# Mutating a nanobody against a bacterial CdiA-CT RNase A domain

The starting design is a 121-residue nanobody modelled against a CdiA-CT RNase A domain-containing protein from Gammaproteobacteria. It sits on the target mainly through CDR2 and CDR3.

Target sequence: MRMRNKAAALAALLSATVLTAHAVEPCANLVTVQMSAIPEMNADSGGHLAAHVPGVRPPPGFSQYGRTLFWDAQAWREAFDRLSRQPNPLYCPEPAANGSEAARTLQWQYFARQCTAADGNGMCTAGHDIQVNAVQIVMRRINNRWVVYTAYPTPN

Starting nanobody: QLQLVESGGGLVQAGGSMRLSCAASGTITDYPMGWHRQAPGKQRELVARIFRSLTVYDDSVKGRFTISRDNTKNTVYLQMNSLKVEDTAVYYCAARKRLGLSSSRTSKTYWGQGTQVTVSS

Predicted structure:
Amino acid sequence: MRMRNKAAALAALLSATVLTAHAVEPCANLVTVQMSAIPEMNADSGGHLAAHVPGVRPPPGFSQYGRTLFWDAQAWREAFDRLSRQPNPLYCPEPAANGSEAARTLQWQYFARQCTAADGNGMCTAGHDIQVNAVQIVMRRINNRWVVYTAYPTPN
Amino acid sequence: QLQLVESGGGLVQAGGSMRLSCAASGTITDYPMGWHRQAPGKQRELVARIFRSLTVYDDSVKGRFTISRDNTKNTVYLQMNSLKVEDTAVYYCAARKRLGLSSSRTSKTYWGQGTQVTVSS
Repeated sequence: MRMRNKAAALAALLSATVLTAHAVEPCANLVTVQMSAIPEMNADSGGHLAAHVPGVRPPPGFSQYGRTLFWDAQAWREAFDRLSRQPNPLYCPEPAANGSEAARTLQWQYFARQCTAADGNGMCTAGHDIQVNAVQIVMRRINNRWVVYTAYPTPN
Repeated sequence: QLQLVESGGGLVQAGGSMRLSCAASGTITDYPMGWHRQAPGKQRELVARIFRSLTVYDDSVKGRFTISRDNTKNTVYLQMNSLKVEDTAVYYCAARKRLGLSSSRTSKTYWGQGTQVTVSS
């Protein structure tokens, strides 16, 4: 389900107060968060989501080796969509200093891949499945915009 | 190429029960299998998923619907109890195949043609 119509109406009401210290906007409604949630575009926004999504090259200095990866890119999409449907949304306030974070642990049951080998680009080449029951999602303010900084599935 | 064929849909009274079946043309043991539904004017939504021993349900059907599989028959089932008019939709079976870890496309979804479920008041 697309939330843009409701988000636009909510954003318009909050825009009337956007110059206050506590403008309240769900992170998932922000265009910069939505764009940075696309794994192939995340590193351009300053995140390292790709270190947890198979098939996407992580940014320099990151590797999928030793990390818990989503089962596939669609599993990440399902987890991100679940964030937008929470009855108590994760909020990304404005204004906020660069380096500010907002984070949520979501209950989310699936399998994930524990990466045990990676190639020279840091892309996982071997691993084993583990059962997971949660996903951690971290937003960070980078270059005056909220973005997905990282996310990963987790056991327990 | 995996093919999926749904069956078991039809007309049912509210409060009634119905069982959907999804026959696969090949082995489904290592595929995450799911049922999705699409009501008129709405986007297709996940109803239930089964992968190995893990089952997951949409909140709107939890406690009423049960997904199961028979790997020897390559078949997935959706038992639907306590049906409501809001459950009226086309129900689709899906199988998700993981293609690889280093590929830019990491999975592919195979869809059935769908089966209509209509719940009358």

Numbering runs sequentially along each chain rather than by an antibody scheme, and residues are the nanobody's unless labelled as the target's. Pro32, Phe51 and Leu54 lie against an aromatic patch formed by target Trp71, Tyr110 and Phe111. Arg49 forms a salt bridge with target Glu78, Arg96 with target Asp72, and both Arg52 and Arg98 with target Asp129. All structures and binding effects here come from computation, not measurement.

## Trial 1: Gly100 to Pro

Mutating Gly100 to Pro in CDR3 improves the modelled interface, so this becomes the running best. Glycine has no consistent contact and proline only grazes target Arg113, but neighbouring Leu99 gains a backbone hydrogen bond to that residue. Proline may stiffen the loop in a useful shape.

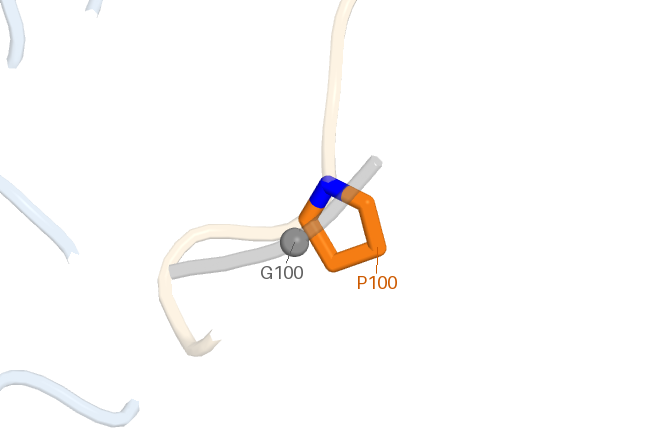
Gly100 to Pro, with old side chains gray, new ones orange and target residues blue, though none is near enough to appear here. Here and below, any dashes link polar atoms that lie close in one sampled model; the discussion ignores those that don't recur across predictions.

## Trial 2: Ser102 to Tyr and Ser104 to Arg

Together, Ser102 to Tyr and Ser104 to Arg are predicted to strengthen binding, and both carry forward. These CDR3 positions stay beside target Gly55, while Tyr102 now brushes target Cys124 and Arg104 reaches target Met123. Larger side chains may cover more surface, but neither can be credited separately.

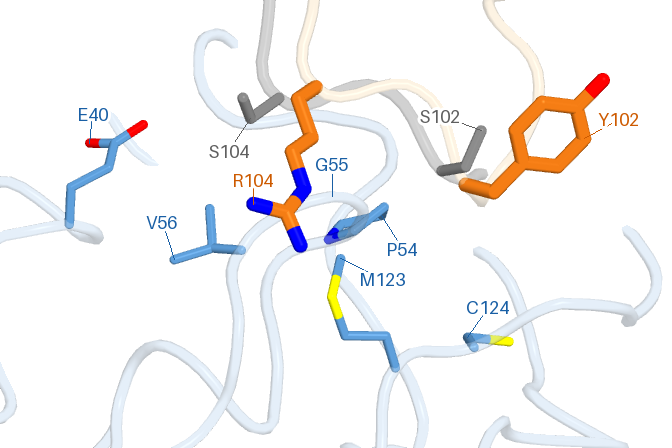
Ser102 to Tyr and Ser104 to Arg, near target Gly55, Met123 and Cys124.

## Trial 3: Phe51 to Arg and Arg104 to Ser

With Phe51 to Arg and Arg104 to Ser, the modelled interface deteriorates sharply. The variant cannot be placed reliably, so its contacts are unknown. Replacing the CDR2 ring against target Trp71 and Phe111 with a charge is a plausible cause, although the change at 104 may contribute.

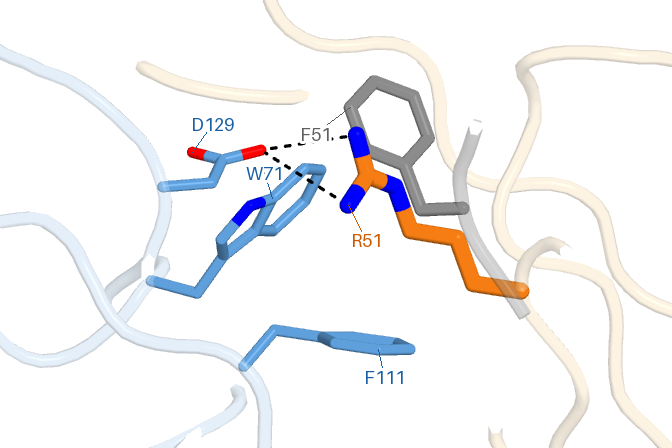
Phe51 to Arg, with target Trp71, Phe111 and Asp129.

## Trial 4: Leu101 to Phe

Leu101 to Phe is predicted to weaken binding greatly. This CDR3 leucine nestles among target Pro54, Arg113, Cys124 and Ala126, with a backbone hydrogen bond to target Gly55. Phenylalanine reaches target Thr125 and Gly127 but loses that bond and the contact with target Pro54, suggesting the ring fits the site poorly.

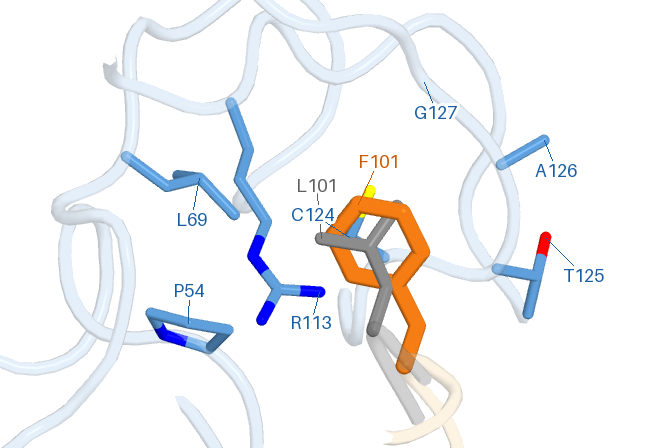
Leu101 to Phe, among target Pro54, Arg113, Cys124 and Ala126.

## Trial 5: Arg49 to Leu

Changing Arg49 to Leu in CDR2 makes the modelled interface much worse. Leucine still touches target Tyr110, but loses the salt bridge to target Glu78, the hydrogen bond to the backbone of target Gln109 and contact with target Phe111. The nanobody shifts, and a new salt bridge from Asp59 to target Arg82 apparently cannot compensate.

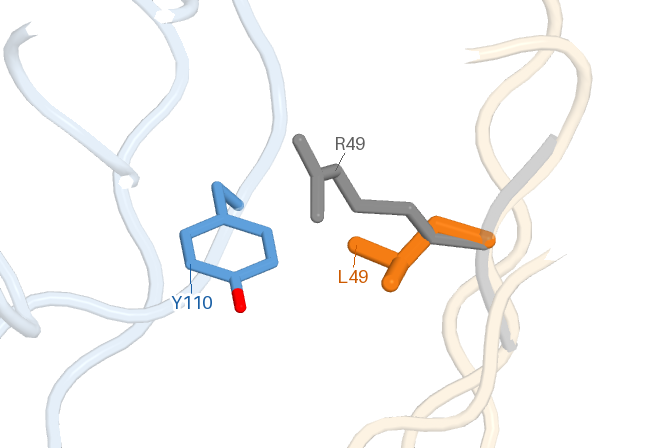
Arg49 to Leu beside target Tyr110, with the old binder laid onto the new pose.

## Trial 6: Arg96 to Tyr

Predicted binding weakens substantially on mutating Arg96 to Tyr. The CDR3 arginine bridges target Asp72 and Glu78 and hydrogen bonds to target Tyr110. Tyrosine only skims target Trp71 and Tyr110, and the pose moves. These acidic residues probably need a positive partner.

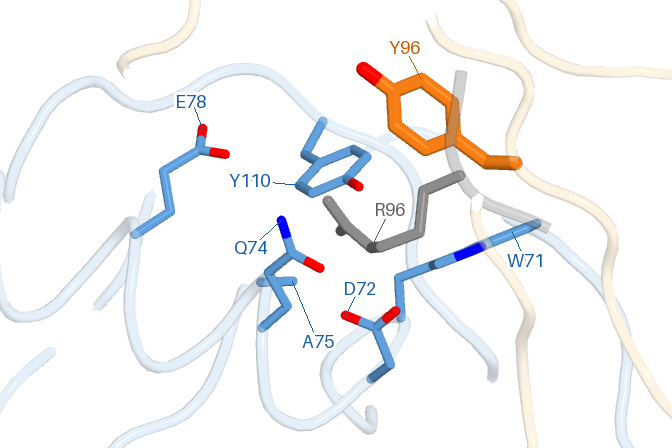
Arg96 to Tyr, with target Trp71, Asp72, Glu78 and Tyr110.

## Trial 7: Thr55 to Tyr

The modelled interface deteriorates with Thr55 to Tyr. The CDR2 threonine lightly touches target Phe111 and Gln131, whereas tyrosine finds no lasting partner. The nanobody repositions, gaining some contacts but losing others, including the hydrogen bond from Gln43 to target Arg85. The ring may be too bulky here.

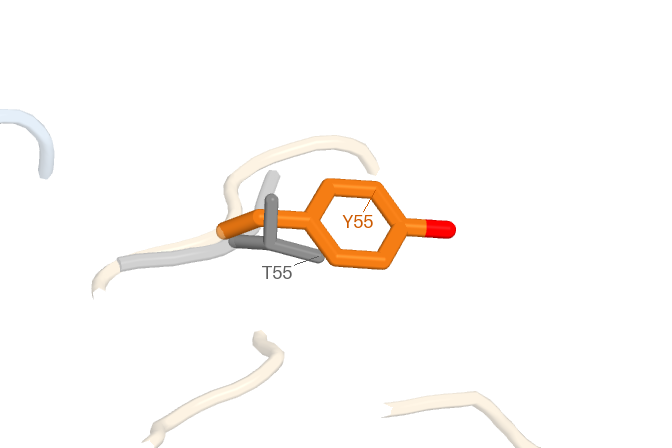
Thr55 to Tyr, with the old binder laid onto the new pose and no target residue near enough to draw.

## Trial 8: Leu99 to Arg

Leu99 to Arg in CDR3 is predicted to weaken binding. Both residues make the same backbone hydrogen bond to target Arg113, so the contacts do not explain the result. Repulsion between the arginines is one possibility.

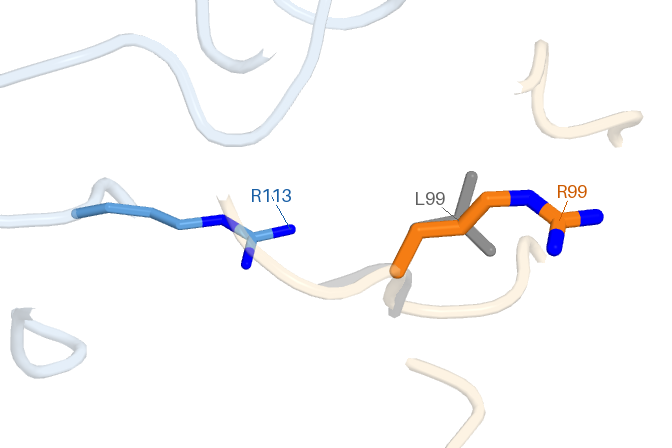
Leu99 to Arg, next to target Arg113.

## Trial 9: Arg98 to Ser and Arg104 to Tyr

Combining Arg98 to Ser with Arg104 to Tyr causes a large deterioration in the modelled interface. Serine stays against target Trp71 but gives up the salt bridge to target Asp129 and contact with target Arg113. Tyr104 keeps the neighbours arginine had, making position 98 the likelier cause, though it is not isolated.

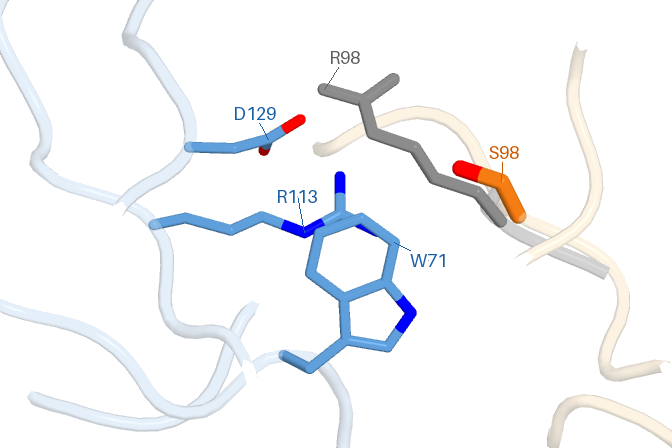
Arg98 to Ser, with target Trp71, Arg113 and Asp129.

## Trial 10: Arg52 to Glu and Leu101 to Phe

Arg52 to Glu plus Leu101 to Phe is predicted to weaken binding severely. Glu52 puts a negative charge in CDR2 near target Asp129, though Phe101 alone already brings a large loss. This time Phe101 keeps the backbone bond to target Gly55 yet again misses target Pro54, pointing to side-chain fit as its problem.

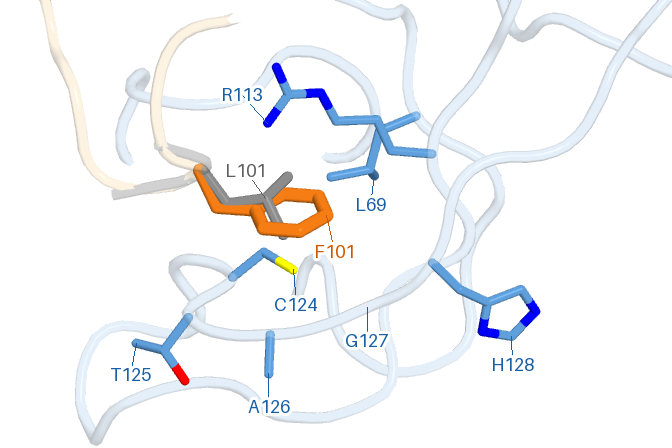
Leu101 to Phe, beside target Arg113, Cys124, Thr125 and Gly127.

## Trial 11: Leu54 to Tyr and Arg98 to Gly

The modelled interface is far poorer after Leu54 to Tyr and Arg98 to Gly, and no dependable pose emerges. In the running best, Leu54 rests against target Phe111, Asp129 and Ile130, while Arg98 pairs with that same aspartate. Crowding, lost charge and a looser CDR3 could all contribute.

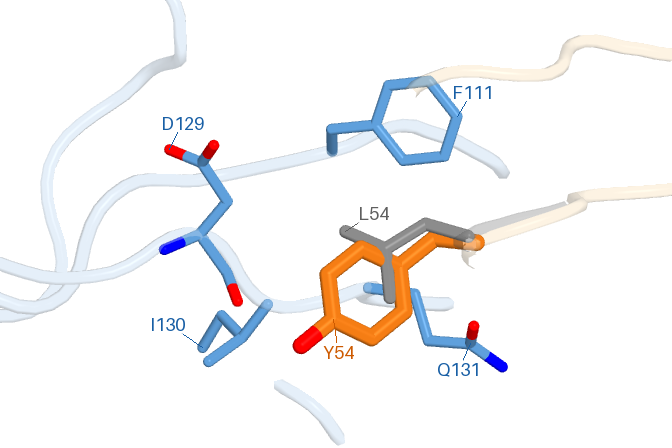
Leu54 to Tyr near target Phe111, Asp129 and Ile130, with the variant laid onto the earlier pose.

## Trial 12: Pro32 to Met

Pro32 to Met in CDR1 is predicted to strengthen binding greatly and joins the running best. Proline touches only target Trp71, while methionine also reaches target Tyr110 and Phe111. Its flexible, nonpolar chain probably fills space among the rings. Phe51 and Arg98 also gain packing against target Asp129.

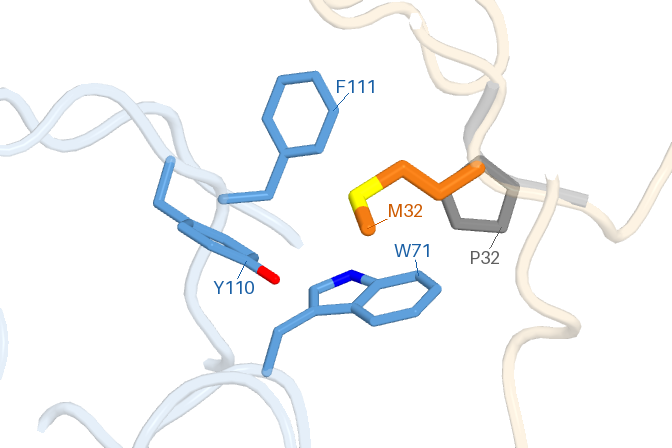
Pro32 to Met, with target Trp71, Tyr110 and Phe111.

## Trial 13: Thr55 to Asn

Thr55 to Asn leaves the modelled interface essentially unchanged, so threonine stays. Both make a backbone hydrogen bond to target Gln131, which a small polar replacement seems able to preserve.

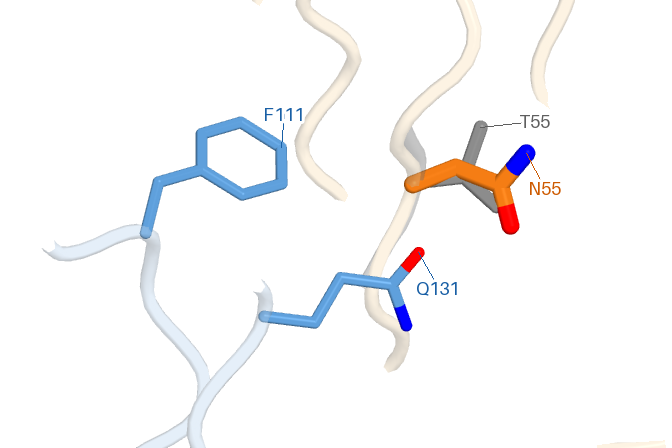
Thr55 to Asn, near target Phe111 and Gln131.

## Trial 14: Arg49 to Phe and Arg96 to Tyr

Predicted binding weakens drastically with Arg49 to Phe and Arg96 to Tyr. The pose is too uncertain to assign contacts. Both partners of target Glu78 are removed, so the result is consistent with the earlier single mutations at these positions.

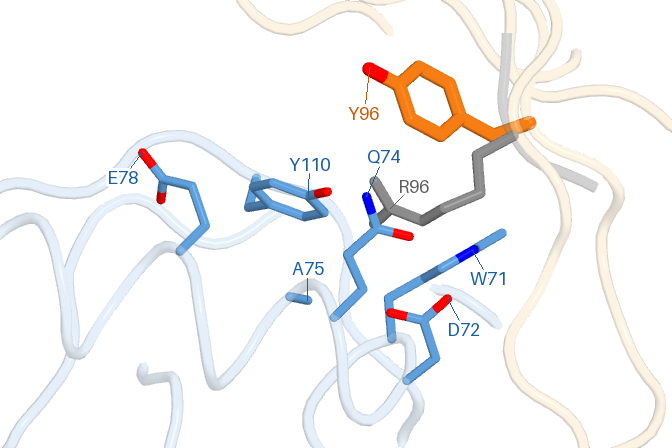
Arg96 to Tyr, alongside target Asp72, Gln74, Glu78 and Tyr110.

## Trial 15: Met32 to Arg and Arg104 to Leu

With Met32 to Arg and Arg104 to Leu, the modelled interface deteriorates. Arg32 retains the aromatic contacts and adds a hydrogen bond to target Tyr110, while Leu104 settles against target Gly55, so lost contacts are no explanation. Burying a charge among the rings may be costly, but the mutations are not separated.

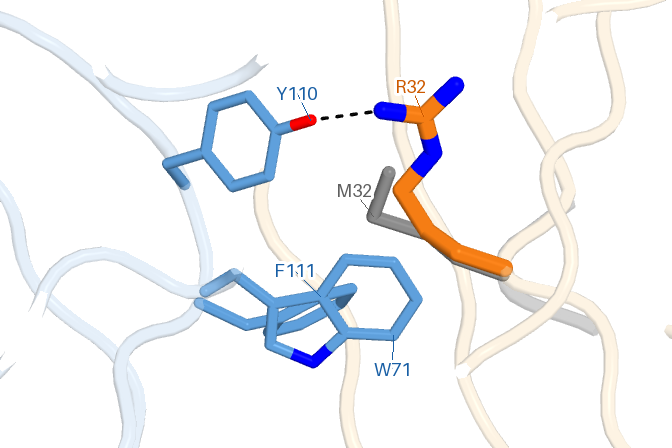
Met32 to Arg, among target Trp71, Tyr110 and Phe111.

## Trial 16: Arg96 to Lys and Arg98 to Ala

Arg96 to Lys with Arg98 to Ala is predicted to weaken binding. Lysine keeps the salt bridge to target Asp72 but loses the links to target Glu78 and Tyr110. Alanine touches only target Trp71, and Leu101 loses its backbone bond to target Gly55. Either mutation could be responsible.

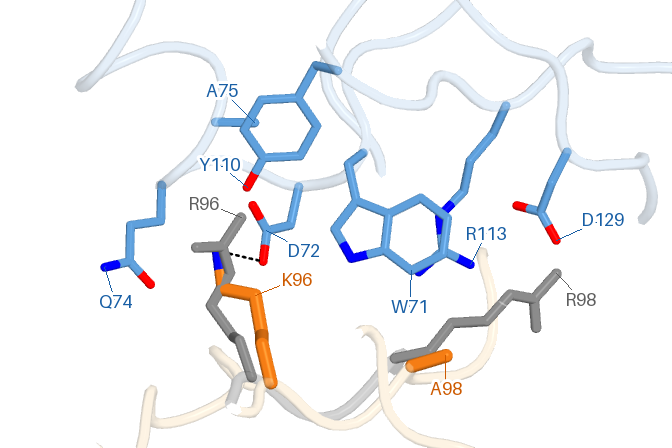
Arg96 to Lys and Arg98 to Ala, with target Trp71, Asp72, Tyr110 and Asp129.

## Trial 17: Arg104 to Asn

Predicted binding holds about steady with Arg104 to Asn, which is not kept. Arginine by now only brushes target Gly55, and asparagine lightly touches target Glu40 and Gly55. This position appears peripheral.

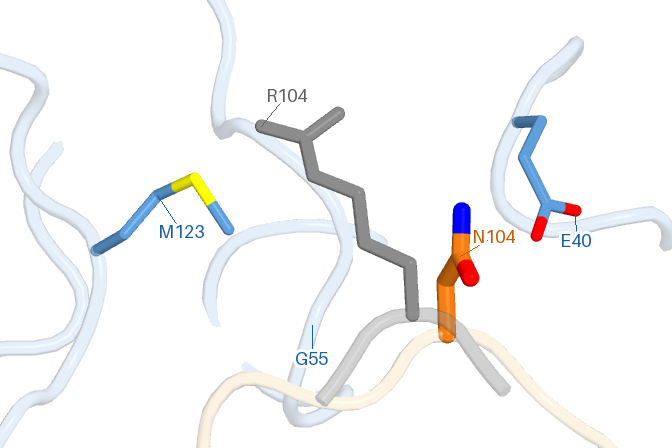
Arg104 to Asn, near target Glu40, Gly55 and Met123.

## The final design and what the target wants

The overall best is the trial 12 design, carrying Pro32 to Met, Gly100 to Pro, Ser102 to Tyr and Ser104 to Arg. Its interface is confidently modelled and much improved over the start.

Final nanobody: QLQLVESGGGLVQAGGSMRLSCAASGTITDYMMGWHRQAPGKQRELVARIFRSLTVYDDSVKGRFTISRDNTKNTVYLQMNSLKVEDTAVYYCAARKRLPLYSRRTSKTYWGQGTQVTVSS

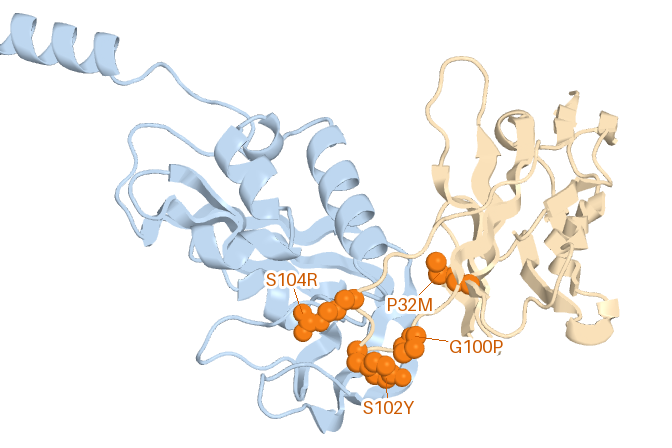
The final complex, with the target pale blue, the binder pale orange and side chains that differ from the start as orange spheres.

The predictions favor nonpolar coverage of target Trp71, Tyr110 and Phe111, most clearly by Met32, with Phe51, Leu54 and Val56 alongside. They favor arginines at 49 and 96 facing target Glu78 and Asp72, and probably at 98 facing target Asp129, although that position only changes in pairs. Further along CDR3, they prefer leucine at 99 and 101 around a proline at 100. Tyr102 and Arg104 help as a pair, though 104 also accepts asparagine.

The predictions argue against neutralizing those salt bridges, placing aromatic rings at 55 or 101, and adding positive charge at 99 or, less certainly, at 32 and 51.